# A minibinder against a MerR family regulator

The target is a MerR family transcriptional regulator from Deinococci, possibly a single domain of the protein.

Target sequence: MPYTIGELARAFGLSPDALRYYERLGLLAPSGRSPGGVRLYGEEAFRRLRFIKEAQAAGLKLEDIAWILRAVEEGHPPCRHVREALAKRLAEVRRRLRELQALEAALAERLAYAEAHPDPACDGRDRCVYLDPLDPGARSRV

Starting binder, 76 residues: SDAEELARIAFGLLLDGHSEDDVKRAIRLLAKDVNPSGTYSDDDIEAMYNYFVSKVNAGDIDIDAAVRFVERIVNR

The predicted pose of the binder on its target:
Amino acid sequence: MPYTIGELARAFGLSPDALRYYERLGLLAPSGRSPGGVRLYGEEAFRRLRFIKEAQAAGLKLEDIAWILRAVEEGHPPCRHVREALAKRLAEVRRRLRELQALEAALAERLAYAEAHPDPACDGRDRCVYLDPLDPGARSRV
Amino acid sequence: SDAEELARIAFGLLLDGHSEDDVKRAIRLLAKDVNPSGTYSDDDIEAMYNYFVSKVNAGDIDIDAAVRFVERIVNR
């Protein structure tokens, strides 16, 4: 029934080194020790690790997972905290998506220019006309 | 060594699918173990993160090489 940390990692297909880090963060704790003094982990650690793995797969960060598990330890059901953590992650992902979309647009514009102007007067040293500042254009001209 | 532990934990977190933020937080925390008097810019953490990611993506995890890379940044 009780597991060493290596047995616990193997049961979940996870890196033992990652589980040592979870323990350093207080996300896992032993339930006891063997007669030889080896830390042993029981059903509570198993449930926590299952939750950690599920939350990671859903896109939550360890910081948020720790916050949720602390609330559970204090007797609170997790659903409100999970909802808040998911909302935070979604907002962050949406912000990064907007940044990547802007980068995509800029790269596409530079490439279109380069393909239309294949023979630049370039000496190949430390300047290339394809990298000149983009002209935001005369859009919305009346 | 503390640099070895840093490298092993960073690789382990990456292999288990942890986010960039989780891995970077771990790197920053564990770098203080390697050099407690050191200060680390975001660029230092980024450099180590990018190194580990590149080695995982290439399937070329070499702990000794990673230790040397970490020590070069953390002790400089």

All structures and binding outcomes here are computed predictions, not measurements.

The binder meets the target with its first two helices and the loop between them. On helix 1, Ile9 and Leu13 rest against the target's Tyr21, Leu13 also covers Ala18, and Asp16 reaches the target loop holding Leu14 and Ser15. The binder's His18, in the connecting loop, hydrogen bonds to target Tyr22 and Gln56. Along helix 2, Asp21, Asp22 and Arg25 face the target stretch from Lys61 to Glu63, Ala26 lies against Tyr21, and Leu29 and Asp33 meet Arg24.

Each step edits the template, meaning the best design so far, and is judged against it.

## Helix 1 and the connecting loop

Step 1 changes the binder's serine 19 to isoleucine, at a loop position that only brushes the target's Lys61. The edit is expected to hurt, and the variant has no reliable predicted pose. Serine just ahead of a helix often caps it with a hydrogen bond, which isoleucine cannot do, so the cost may lie in the binder's own fold.

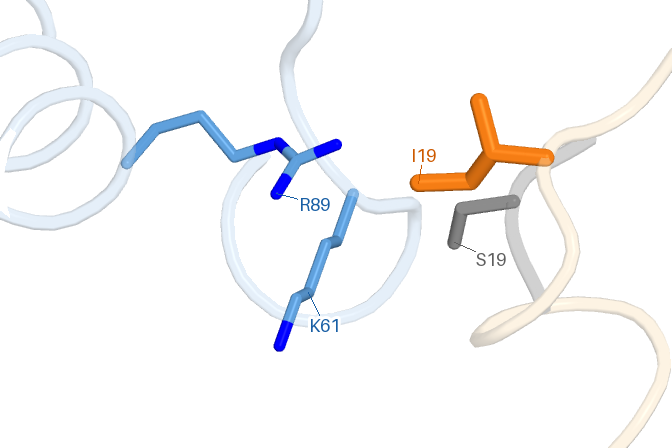
Serine 19 to isoleucine near target Lys61 and Arg89, with the old side chain gray, the new one orange and target residues blue. Only one of the repeated predictions is pictured each time, with dashes for its possible hydrogen bonds; some don't hold up in repeat predictions, and the text doesn't count them.

In step 2, glycine 12 goes to alanine. The glycine, in helix 1, makes only glancing contact with the target's Ser15 and Ala18. This is expected to help, and the variant becomes the template. Ala12 keeps those light contacts and also grazes Asp17, while the binder's Asp16 stops packing against Ser15. Alanine probably steadies the helix and fills a little empty space.

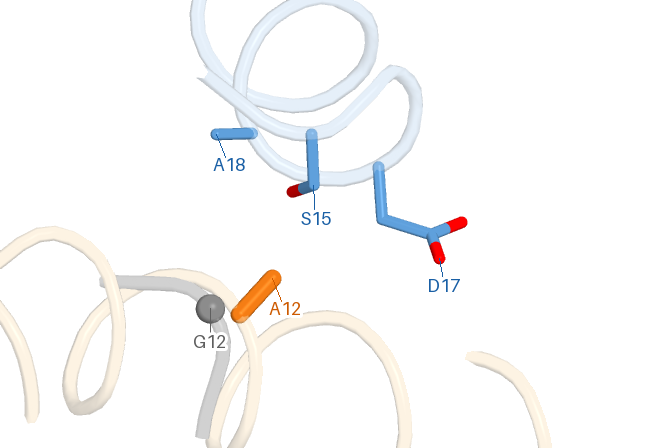
Glycine 12 to alanine, with target Ser15, Asp17 and Ala18.

Step 3 takes aspartate 16 to histidine. The aspartate lies against the target's Leu14 and hydrogen bonds to the backbone of Ser15. The swap is expected to hurt. His16 keeps both contacts and adds a backbone hydrogen bond with Gln56, and the binder's Ala12 settles against Asp17, but Leu13 loses the target's Ala18. The larger ring may nudge helix 1 out of its best position.

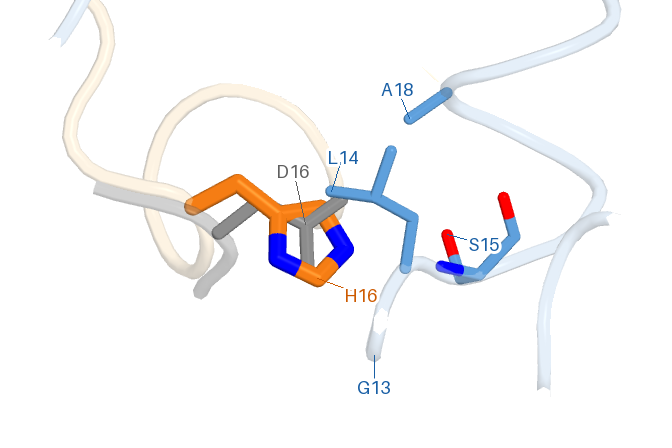
Aspartate 16 to histidine, with target Gly13, Leu14, Ser15 and Ala18.

Step 4 combines arginine 8 to tryptophan with leucine 13 to phenylalanine, both in helix 1. Arg8 just skims the target's Asp17, while Leu13 sits on Ala18 and Tyr21. The pair is expected to hurt badly, and no dependable pose emerges. Aromatic rings may crowd this face of the helix, though neither edit can be singled out.

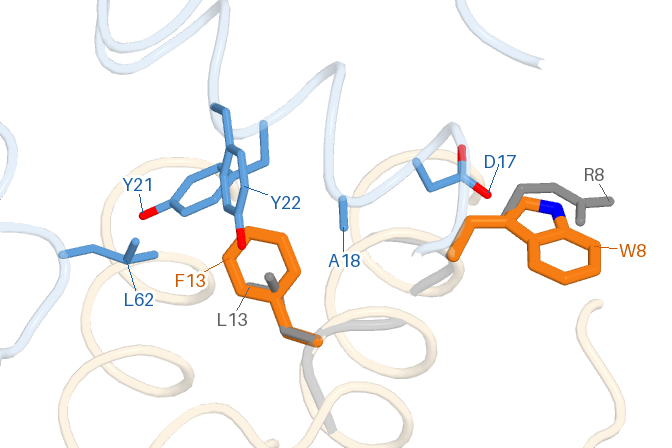
Leucine 13 to phenylalanine and arginine 8 to tryptophan, laid onto the earlier design's pose, with target Asp17, Ala18, Tyr21, Tyr22 and Leu62.

Step 5 edits the same contact with Ala18 and Tyr21, this time leucine 13 to isoleucine alone. It is expected to hurt. Ile13 reaches both target residues, but the packing against target Asp17 passes from the binder's Ile9 to Ala12. Isoleucine branches closer to the backbone, so shape seems to matter here as well as hydrophobicity.

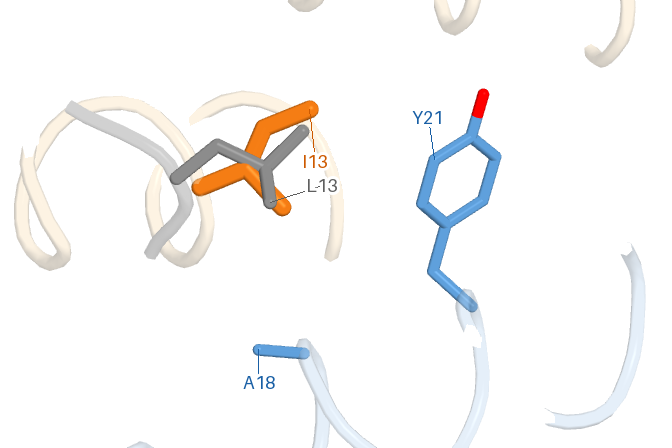
Leucine 13 to isoleucine, with target Ala18 and Tyr21.

## Helix 2 beside the target's Arg24

Step 6 changes aspartate 33 to histidine, where the aspartate forms a salt bridge with the target's Arg24. The edit is expected to hurt severely, leaving no trustworthy pose. Histidine carries no negative charge to offer the arginine, and that pairing probably anchors this end of helix 2.

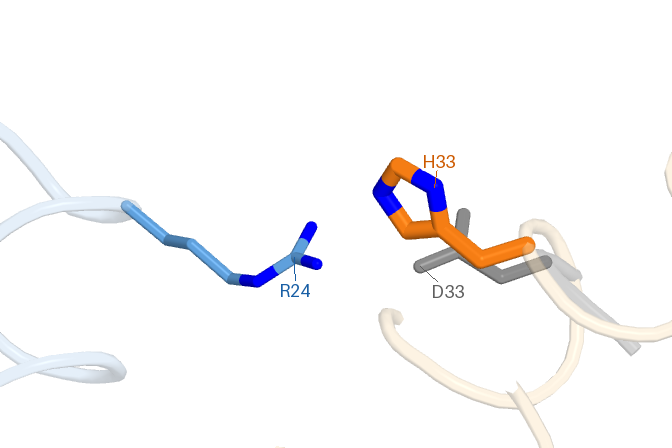
Aspartate 33 to histidine, with target Arg24.

Leucine 29 to tyrosine is step 7. The leucine, a turn earlier in the helix, leans on the same Arg24. Little change in binding is expected, and the template stays. Tyr29 also rests on the arginine, and the binder's Glu5 gains a salt bridge to it without evident benefit. A ring and an aliphatic chain apparently cover the arginine about equally well.

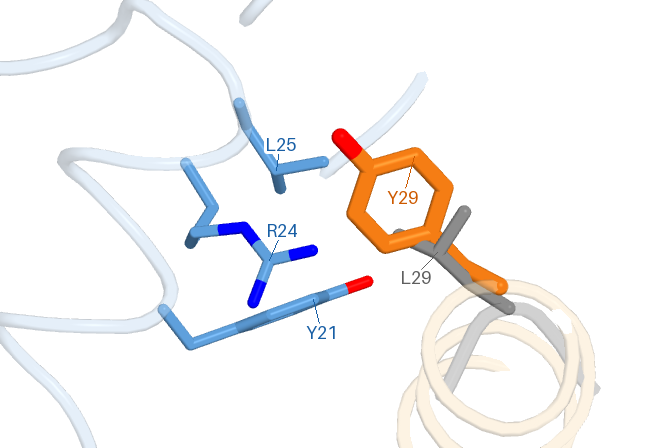
Leucine 29 to tyrosine, with target Tyr21, Arg24 and Leu25.

Step 8 turns leucine 30 to phenylalanine, at a position with only faint contact to the target's Arg24. This is expected to hurt. Phe30 packs against both Tyr21 and Arg24, so the added contacts do not explain the result. The ring may strain the packing around it.

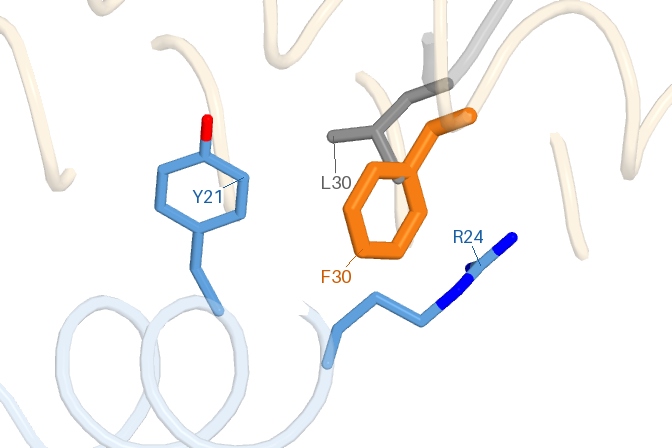
Leucine 30 to phenylalanine, with target Tyr21 and Arg24.

Step 9 returns to the leucine lying on the target's Arg24, with leucine 29 to arginine. It is expected to hurt a great deal, and the binder cannot be placed with confidence. A positive charge beside Arg24 is likely repelled, a problem that neutral leucine and tyrosine avoid.

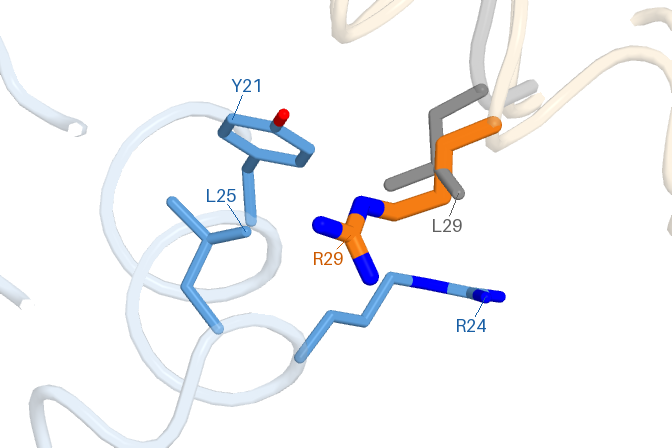
Leucine 29 to arginine, with target Tyr21, Arg24 and Leu25.

## Away from the contact face

Step 10 pairs isoleucine 61 to arginine, in a binder loop, with aspartate 64 to glutamate, in helix 4. Neither original residue touches the target consistently. Together the edits are expected to help, and both enter the template. The new residues also make no lasting target contact, although the binder's Ala12 now packs against Asp17. That contact appears in weaker variants too, so it does not explain the gain. An effect on the binder's fold or surface charge is possible, and the credit cannot be divided between the edits.

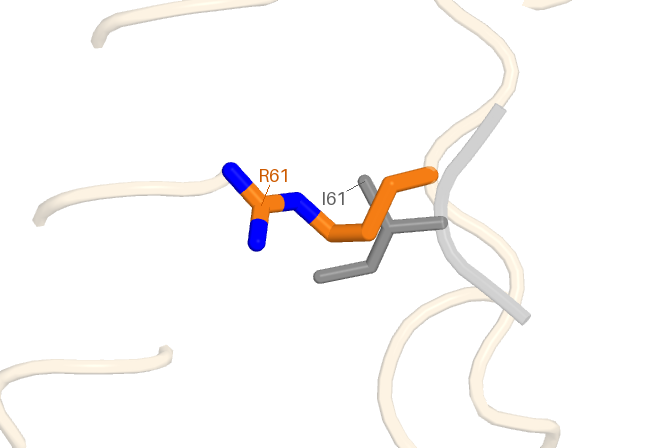
Isoleucine 61 to arginine, with no target residue near enough to be drawn.

## Along the two contact helices

Step 11 is arginine 25 to lysine, in helix 2. The arginine lies against the target's Glu63 and forms a salt bridge with it. Binding is expected to stay about the same, so the template is unchanged. Lys25 keeps the bridge without the packing, which suggests that the two positive side chains are roughly interchangeable here.

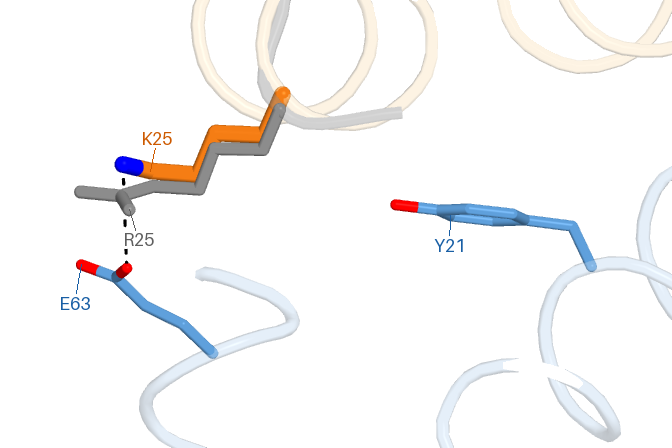
Arginine 25 to lysine, with target Tyr21 and Glu63.

Step 12 makes two edits, arginine 8 to threonine and leucine 29 to alanine. Arg8 is in slight contact with the target's Asp17, and Leu29 covers Arg24. The combination is expected to hurt badly. Thr8 packs against Asp17 while the binder's Ile9 loses that contact. Ala29 has only a backbone hydrogen bond with Arg24, and the binder's Leu30 now leans on the arginine. Lost bulk at position 29 is a plausible cause, but so is the loss of a positive charge near Asp17.

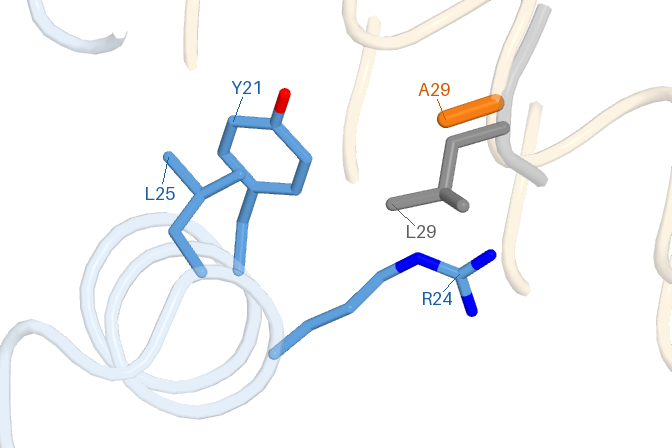
Leucine 29 to alanine, with target Tyr21, Arg24 and Leu25.

In step 13, aspartate 33 to leucine replaces the salt-bridge partner of the target's Arg24. This is expected to hurt heavily, with no credible pose. Leucine is close to aspartate in shape but uncharged. Taken with the histidine variant, it points to the negative charge as the important feature.

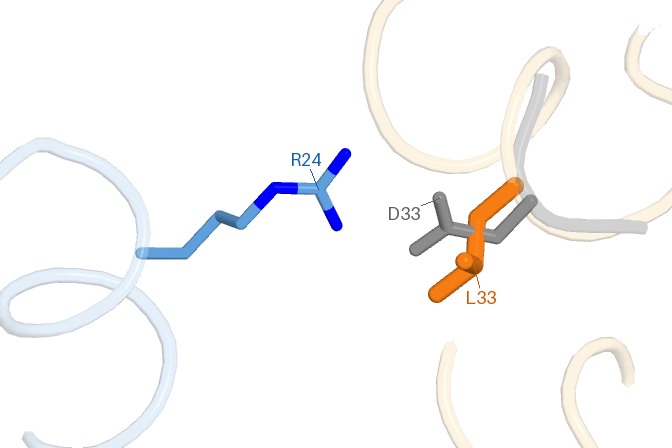
Aspartate 33 to leucine, laid onto the earlier design's pose, with target Arg24.

Step 14 changes alanine 26 to valine. The alanine sits against the target's Tyr21 and makes a backbone hydrogen bond with it. The edit is expected to hurt greatly, and the prediction finds no reliable placement. Helix 2 seems to pass too close to the tyrosine to leave room for a branched side chain.

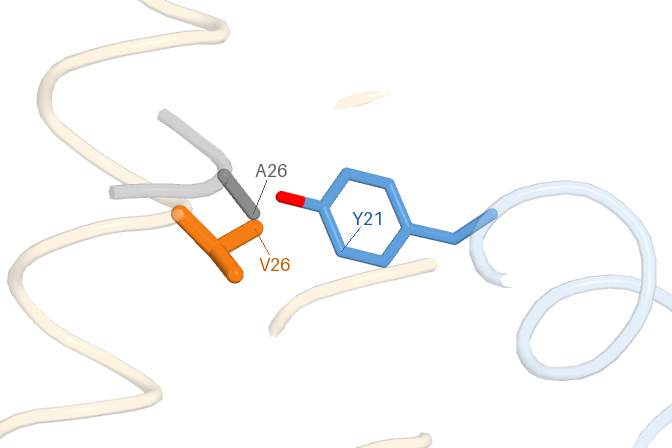
Alanine 26 to valine, with target Tyr21.

Step 15 takes alanine 12 to asparagine, where the alanine rests on the target's Asp17. The change is expected to hurt. Asn12 packs against Ser15 and Asp17 and hydrogen bonds to the latter, while the binder's His18 loses touch with Leu62. Like glycine, asparagine suits a helix less well than alanine, and the new bond may not repay the cost of burying a polar group.

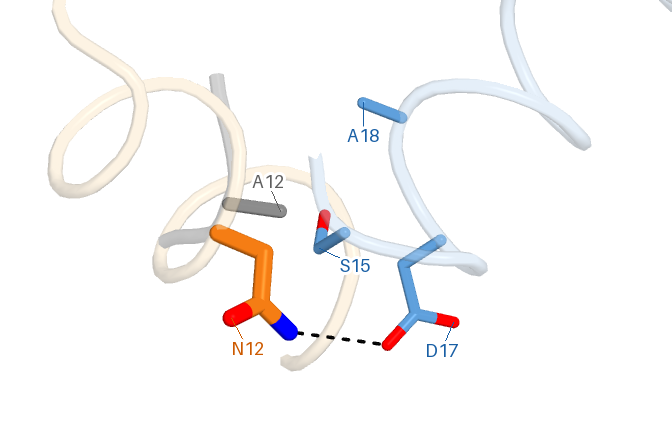
Alanine 12 to asparagine, with target Ser15, Asp17 and Ala18.

Step 16 is arginine 25 to glutamine, at the salt bridge with the target's Glu63. It is expected to help, and Gln25 joins the template. The glutamine packs against Glu63 and hydrogen bonds to it. The binder's Asp21 trades its salt bridge with the target's Lys61 for bridges with Arg89 and Arg96, and His18 loses its contact with Leu62. Removing a nearby positive charge may free Asp21 to pair with those arginines.

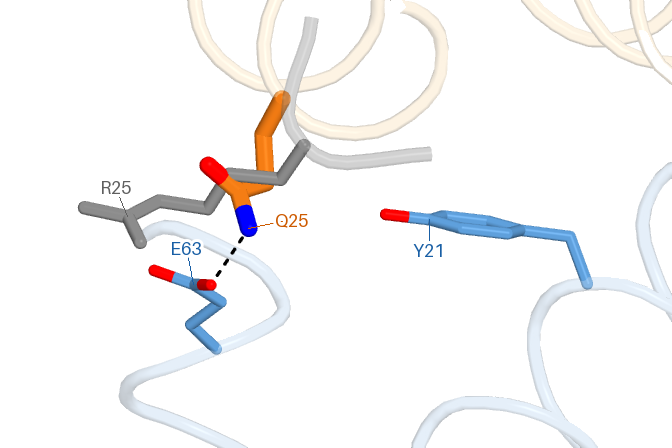
Arginine 25 to glutamine, with target Tyr21 and Glu63.

Step 17 tries glutamine 25 to phenylalanine, replacing the side chain that touches and hydrogen bonds to the target's Glu63. No real change in binding is expected, and glutamine stays. Phe25 still lies against Glu63 but cannot make the hydrogen bond. That bond thus seems dispensable, and what these two residues share is a lack of positive charge.

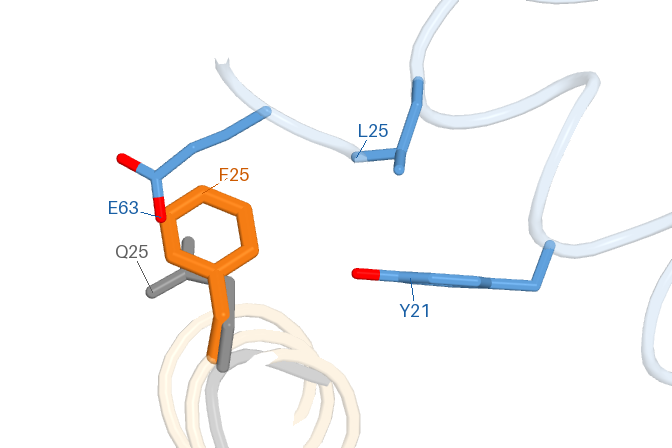
Glutamine 25 to phenylalanine, with target Tyr21, Leu25 and Glu63.

## What the target wants

The best design is the template from step 16. It carries glycine 12 to alanine, arginine 25 to glutamine, isoleucine 61 to arginine and aspartate 64 to glutamate. It is predicted to bind far better than the starting design, and its modelled interface is confident.

Final sequence: SDAEELARIAFALLLDGHSEDDVKQAIRLLAKDVNPSGTYSDDDIEAMYNYFVSKVNAGDRDIEAAVRFVERIVNR

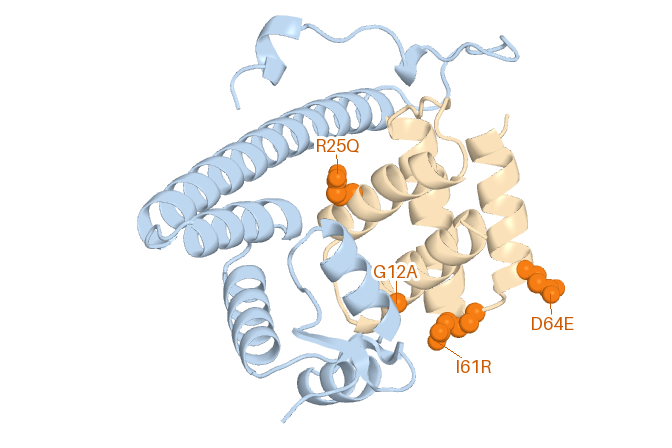
The whole final complex, with the target pale blue, the binder pale orange and the side chains that differ from the start as orange spheres.

The predictions favor a close hydrophobic fit around the target's Tyr21, supplied by the binder's Ile9, Leu13 and Ala26. Position 13 prefers leucine to isoleucine, position 26 appears to need a small side chain, and alanine suits position 12 better than glycine or asparagine. At the target's Arg24, they favor a negative charge at binder position 33 and a sizeable neutral side chain, leucine or tyrosine, at 29.

Around the binder's loop, they favor keeping Asp16 for the target's Ser15, and Ser19 as a likely helix cap. His18 bonds to target Tyr22, Asp22 to the backbone of Leu62, and Asp21 to Arg89 and Arg96, though those three binder positions are untested by edits. Position 25 does best uncharged, even with Glu63 opposite.

The predictions argue against a positive charge beside the target's Arg24, against removing its acidic partner, and against extra bulk at binder positions 12, 16, 26 and 30, even where it adds contacts.